# Side-chain swaps in a nanobody against PilT

The nanobody covered a largely nonpolar surface of the twitching motility protein PilT from a Tissierellia bacterium. The patch centered on a helix whose glycines left room for a close approach, with a short helix and a strand alongside.

Target: MVKIIAGGKGSGKTKRMIRMANEVAVDPHGSLFFIDGGNRNIFELNRNIRFINTDEFKINTPDLLYGFLCGILAGDYDTEKVYIDGIDYVGNLDSQALEEFIQKLEKLSKDNSVEFFLCFTTDEEQLTPANKERLI

Starting nanobody: QVKLQESGGGLVQPGESLTLSCAVSVRLSSFVIMGWYRQAPGKQREMVASILRSGRPFYLDSVKGRFTVSRDNTKNTVKLQMNSLKPEDTAIYYCNAIGLEGGRYKAYWGQGTQVTVSS

Backbone model:
Amino acid sequence: MVKIIAGGKGSGKTKRMIRMANEVAVDPHGSLFFIDGGNRNIFELNRNIRFINTDEFKINTPDLLYGFLCGILAGDYDTEKVYIDGIDYVGNLDSQALEEFIQKLEKLSKDNSVEFFLCFTTDEEQLTPANKERLI
Amino acid sequence: QVKLQESGGGLVQPGESLTLSCAVSVRLSSFVIMGWYRQAPGKQREMVASILRSGRPFYLDSVKGRFTVSRDNTKNTVKLQMNSLKPEDTAIYYCNAIGLEGGRYKAYWGQGTQVTVSS
């Protein structure tokens, strides 16, 4: 399952997702990943959470991010949750491109029994009906 | 000590082909994703082609249909076949790999090989 945290710039999305991840990290049932476009949040995360800076790996397209996630999950069958902080670093995604990407994540979630949490800046009115149903 | 060494760069005319090769000092199965990036003068490094451990490839849109990435696990090499080369393909091409080291994902880079397509 893919869950979405959406809102305006400065709405506390990232802080909310960090708190959620840290709560799970107290007693995790599998590997936890936090994916971010920079390093500013690494010190706020529990050490049980595996932090990935996409800029360090030059992950700057949706296909490359998806391919990277496929590679991680193939190498770590024990992954429980993946937290993705923003998607701006993969380019400008219109609502159709965003829905296509999230559909790929849904399949990956189902195939690997992994839960995805995705936060990004947007007006909720620009979300597809399917993505509005993923909001938490 | 992971080492990546590129070869096969050079000067060519538009429409010609080159094959880049990347020799890797460890088994390719050590990496979750491998591939090729390029950097033209005054521009940022960009992904050109990547290939997963499974063999599934990903390409920059402008090279789809002209470039093919492949891996040879027995020779520990990753190749980039570049066909129908254009002046805008002129860049330094870098081999890249991402894998686990000490419990953390790490990116490994080669030194780069120059590809020049005359205008």

Numbering is sequential along each chain, rather than by an antibody scheme. All structures were predicted and all outcomes reflect a computed interface score, with no experiment behind either. Each design was compared with the parent, the best design up to that point.

At the outset, the binder's CDR1 and CDR2 loops lay on the target helix between Asp63 and Gly71, while CDR3 met the target's Phe33, Phe57, Phe68 and Ile72.

## Arg53Lys

Arg53Lys made no appreciable difference to the score, and the parent stayed. In CDR2, the arginine had only grazed the target's Ala74 and Gly75, and lysine found no lasting contact, suggesting a peripheral position.

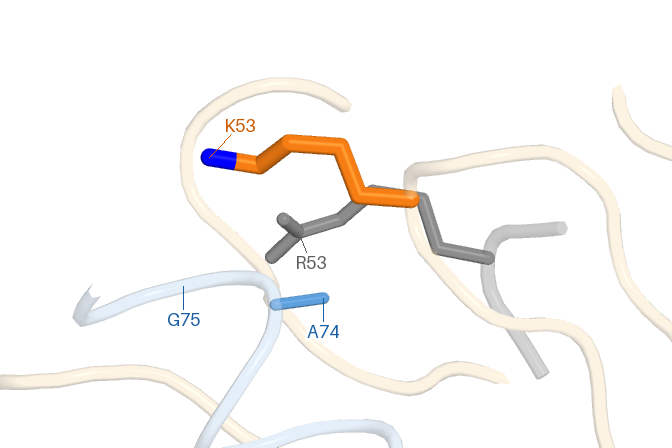
Arg53Lys beside target Ala74 and Gly75, with the old side chain gray, the new one orange and target residues blue. Here and below, any dashes link polar atoms that lie close in one sampled model; the text goes by what most predictions agree on, which may be fewer bonds.

## Val32Ser

Val32Ser was far superior by the score and became the parent. Valine in CDR1 had rested on the target's Gly71, which serine merely brushed. Binder Ile33 now reached Gly71, Tyr37 gained packing against target Phe57, and Leu52 moved from target Gly67 to Cys70, while a few other contacts lapsed. The smaller residue may have let its neighbors settle differently.

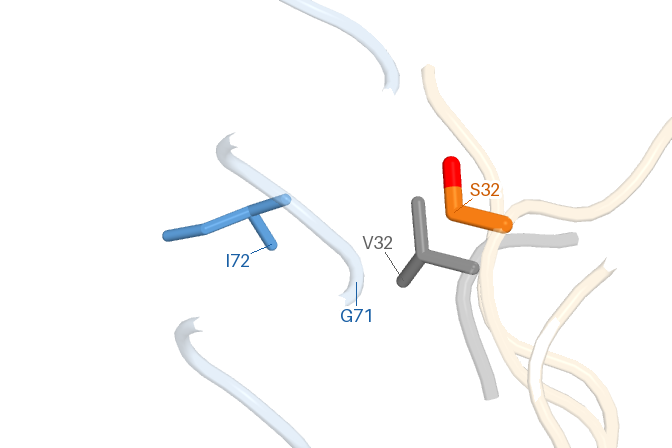
Val32Ser with target Gly71 and Ile72.

## Arg104Trp + Tyr105Phe + Ala107His

Arg104Trp + Tyr105Phe + Ala107His was expected to hurt greatly, and no reliable placement emerged. In the parent's CDR3, Arg104 formed a salt bridge with target Glu56, Tyr105 lay against target Phe33 and Ile72 and hydrogen-bonded to the latter's backbone, and Ala107 touched target Phe57. The swaps removed a charge and a hydroxyl and added bulk, any of which could have mattered.

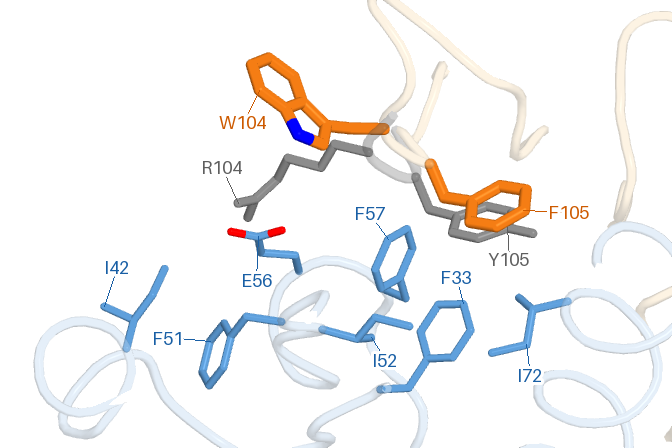
Tyr105Phe and Arg104Trp laid onto the parent's pose, near target Phe33, Glu56, Phe57 and Ile72.

## Leu52Ile + Arg104Leu

Leu52Ile + Arg104Leu proved far inferior by the score, leaving the pose uncertain. Binder Leu52 had fitted against target Cys70 and Gly71, where isoleucine's earlier branching might sit poorly. Leucine at 104 also could not pair with the target's Glu56.

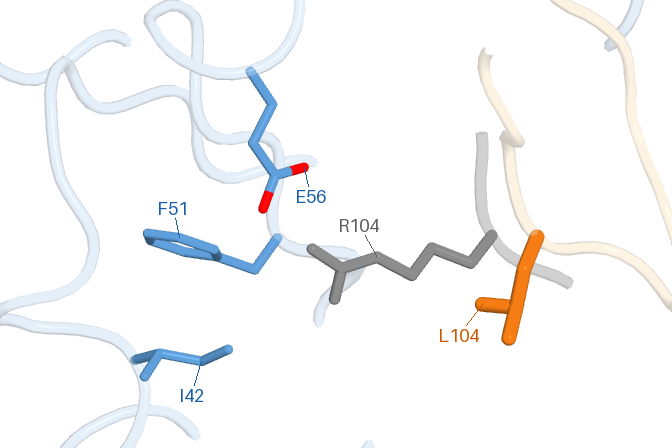
Arg104Leu laid onto the parent's pose, near target Ile42, Phe51 and Glu56.

## Ile33Ser

On its own, Ile33Ser was expected to hurt badly. Isoleucine had covered the target's Phe68 and Gly71, whereas serine hydrogen-bonded to target Asn39 in a different pose. This suggested that nonpolar bulk at binder position 33 helped hold the nanobody on the helix.

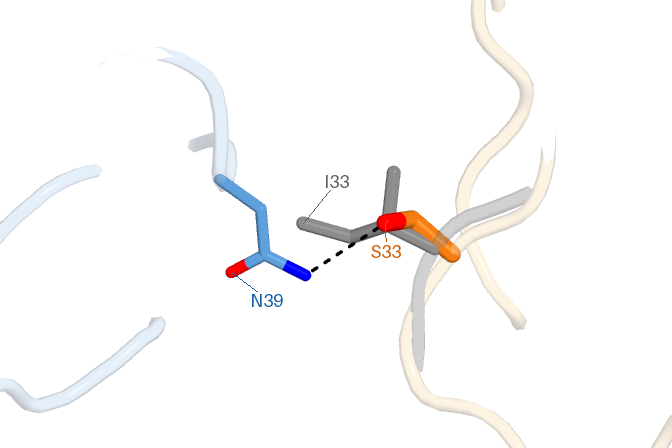
Ile33Ser near target Asn39, with the old binder laid onto the new pose.

## Ile33Met + Leu52Phe + Arg104Tyr

With Ile33Met + Leu52Phe + Arg104Tyr, the design was much inferior by the score and could not be placed reliably. Binder Ile33 and Leu52 had both met target Gly71, so longer or bulkier replacements may have crowded the helix. The salt bridge to target Glu56 was also forfeited.

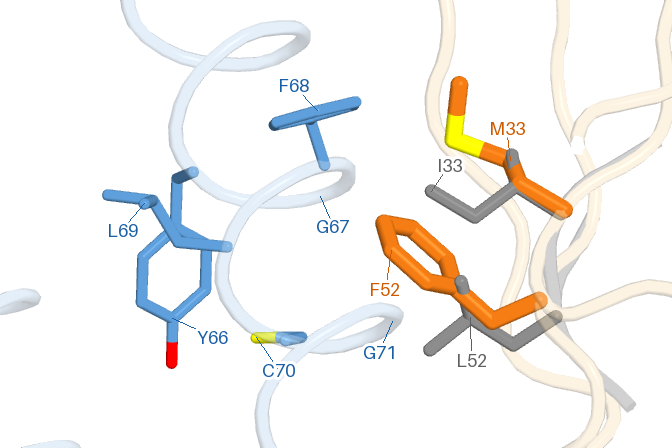
Leu52Phe and Ile33Met laid onto the parent's pose, against target Tyr66 through Gly71.

## Phe58Trp + Arg104His

Phe58Trp + Arg104His was expected to hurt severely, and its docking was unresolved. Binder Phe58 had lain across target Tyr66, Gly67 and Cys70, a spot perhaps too tight for tryptophan. Histidine, short and mostly neutral, was also an unlikely substitute for arginine opposite target Glu56.

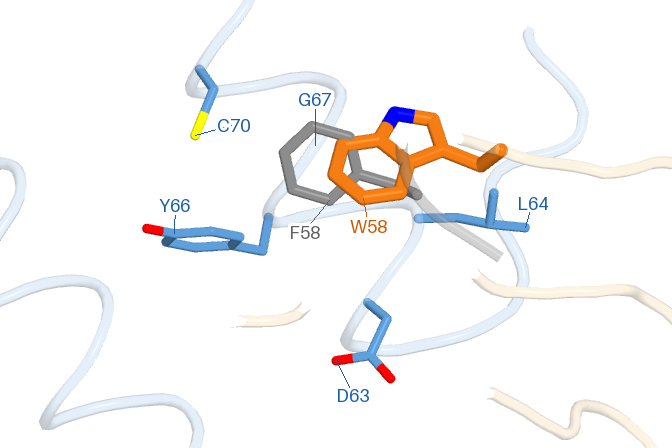
Phe58Trp with target Asp63, Leu64, Tyr66, Gly67 and Cys70.

## Ile98Arg + Tyr105Phe

The score placed Ile98Arg + Tyr105Phe far below the parent, with no dependable pose. Binder Ile98 had nestled against target Phe57 and Phe68, where burying a charge would probably be costly. The accompanying loss of Tyr105's hydroxyl could not be judged separately.

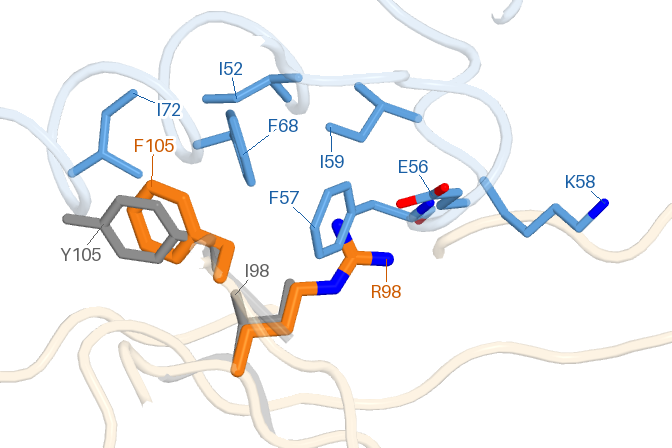
Tyr105Phe and Ile98Arg laid onto the parent's pose, near target Phe57, Phe68 and Ile72.

## Arg56Thr + Tyr59Arg + Ala107Pro

Arg56Thr + Tyr59Arg + Ala107Pro was also far inferior by the score, and no trustworthy complex formed. Binder Arg56 and Tyr59 had only skimmed the target helix, while Ala107 contacted target Phe57. Proline may have distorted the base of CDR3, but the contacts did not settle the cause.

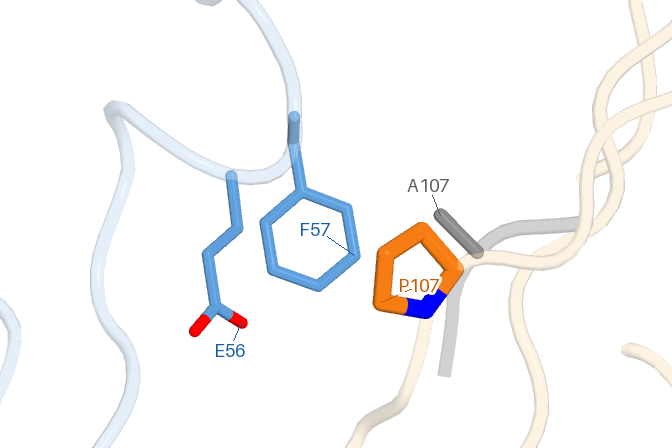
Ala107Pro beside target Glu56 and Phe57.

## Ile33Met + Leu100Arg + Tyr105Leu

Ile33Met + Leu100Arg + Tyr105Leu was expected to hurt greatly, leaving no clear pose. Binder Leu100 had lacked a stable contact, but the other swaps replaced the side chain against target Phe68 and Gly71 and removed the ring beside target Phe33. Ile33Met had now appeared in two poor designs, though never alone.

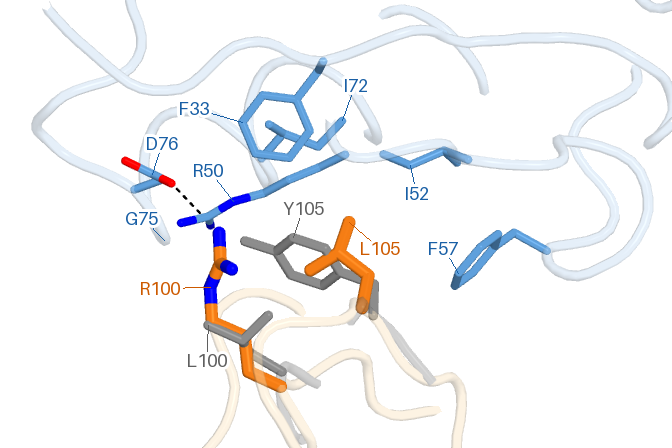
Tyr105Leu and Leu100Arg with target Phe33, Phe57, Ile72, Gly75 and Asp76.

## Gly99Lys + Tyr105Pro

Gly99Lys + Tyr105Pro was superior by the score, and both swaps passed into the new parent. Proline gave up tyrosine's hydrogen bond and its contact with target Phe33, but packed against target Ile52, Phe57, Phe68 and Ile72. Binder Leu60 gained target Leu64 and Leu100 gained target Gly75, while Phe58 left target Cys70. Proline's compact ring plausibly suited the hydrophobic cluster. Neither residue at 99 held a target contact, yet replacing a flexible glycine could also have reshaped CDR3.

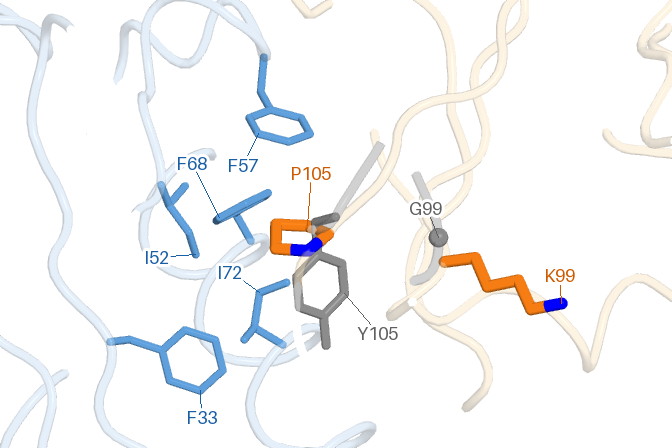
Tyr105Pro and Gly99Lys with target Phe33, Ile52, Phe57, Phe68 and Ile72.

## Ser32Asp + Leu100Ile + Arg104Tyr

Against this parent, Ser32Asp + Leu100Ile + Arg104Tyr was far inferior by the score. Binder Arg104 had by now been hydrogen-bonding to the backbone of target Arg47 and Ile49, and tyrosine kept only the packing on target Arg50. Aspartate brought a charge near target Gly71, Ala74 and Gly75, with nothing there to pair with. Ile100 added target Ile72, but binder Leu52 lost target Gly71 and Ala107 lost target Phe57. The missing bonds and unpaired charge were both plausible causes.

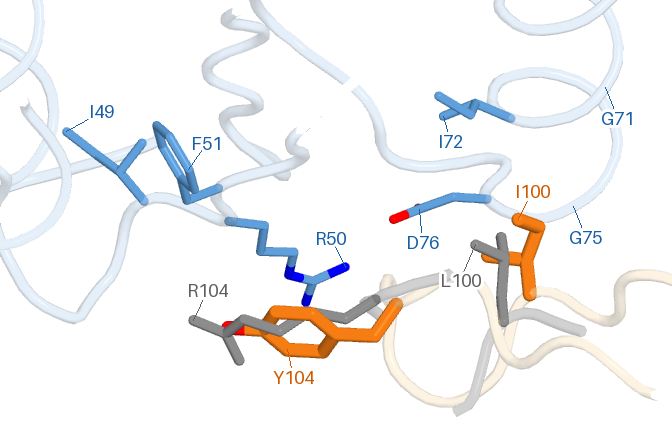
Leu100Ile and Arg104Tyr with target Ile49, Arg50, Ile72 and Gly75.

## Ser32Val + Arg56Glu + Ala107Gln

Ser32Val + Arg56Glu + Ala107Gln was expected to help, and all three swaps were carried forward. Gln107 kept alanine's contact with target Phe57 and added a hydrogen bond to the backbone of target Glu56. The binder's own Glu56 lost arginine's faint touch on target Tyr66 and Cys70. Valine again rested on target Gly71, which binder Leu52 left. Since serine had earlier been much preferred, either position 32 depended on its surroundings or the other swaps outweighed a cost.

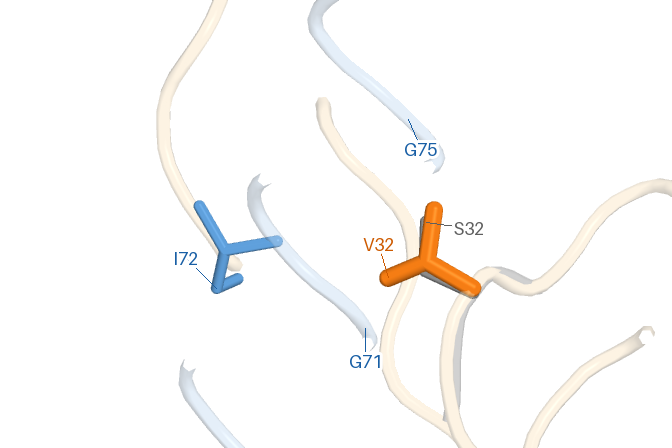
Ser32Val with target Gly71, Ile72 and Gly75.

## Arg53Asn + Phe58Lys + Leu100Pro

Arg53Asn + Phe58Lys + Leu100Pro was expected to hurt heavily, and the nanobody's position became uncertain. Binder Arg53 had been marginal, but Phe58 had covered target Tyr66 and Gly67, and Leu100 had leaned on target Gly75. Trading a flat ring for a flexible, charged chain may have weakened that packing, and proline may have bent CDR3.

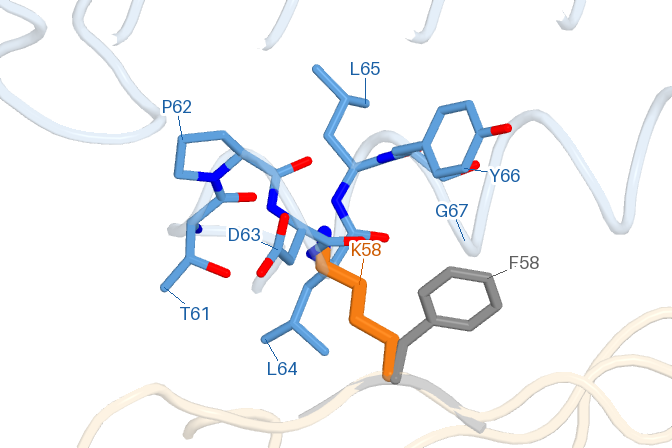
Phe58Lys laid onto the parent's pose, near target Asp63, Tyr66 and Gly67.

## Ile33Leu

Ile33Leu left the score essentially unchanged, so the parent was retained. Leucine held on to target Phe68 but lost Gly71. Set beside the serine result, this suggested that hydrophobic bulk mattered more than exact branching.

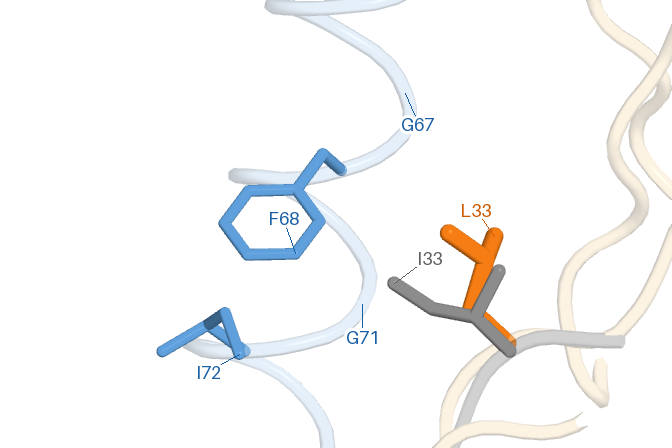
Ile33Leu with target Gly67, Phe68, Gly71 and Ile72.

## The final design

The best design carried Arg56Glu + Gly99Lys + Tyr105Pro + Ala107Gln, with position 32 back at valine. It was far superior to the start by the score, and its interface was predicted with confidence.

Final nanobody: QVKLQESGGGLVQPGESLTLSCAVSVRLSSFVIMGWYRQAPGKQREMVASILRSGEPFYLDSVKGRFTVSRDNTKNTVKLQMNSLKPEDTAIYYCNAIKLEGGRPKQYWGQGTQVTVSS

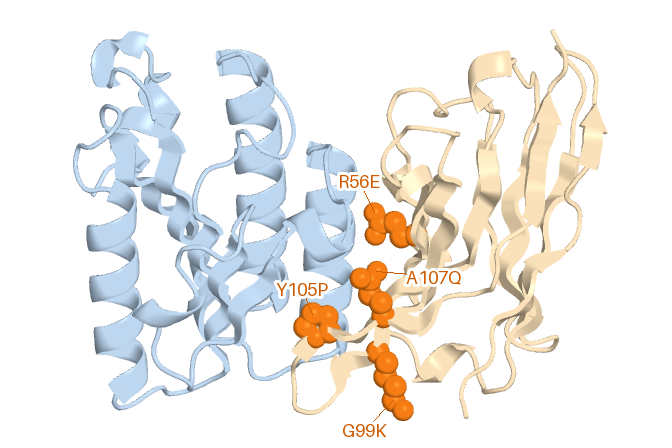
The whole final complex, with the target pale blue, the binder pale orange and side chains that differ from the start as orange spheres.

## What this target wants from a binder

The predictions favored nonpolar side chains on the target's hydrophobic cluster: isoleucine or leucine at binder position 33 against Phe68, binder Ile98 against Phe57 and Phe68, and binder Pro105 against Ile52, Phe57 and Ile72. Binder Leu52 and Phe58 covered the helix at target Cys70, Tyr66 and Gly67, while framework Tyr37, Met47 and Leu60 extended the contact to target Phe57, Lys58 and Leu64.

Around the rim, the models favored polar partners: binder Arg104 and Gln107 bonded to the backbone of target Arg47 and Glu56, respectively, and binder Lys64 paired with target Asp63.

The clearest thing to avoid was a small polar residue at binder position 33. Designs that replaced Arg104, changed Leu52 or Phe58, or put a charge at 98 were also all predicted to be much worse, though those swaps never came alone.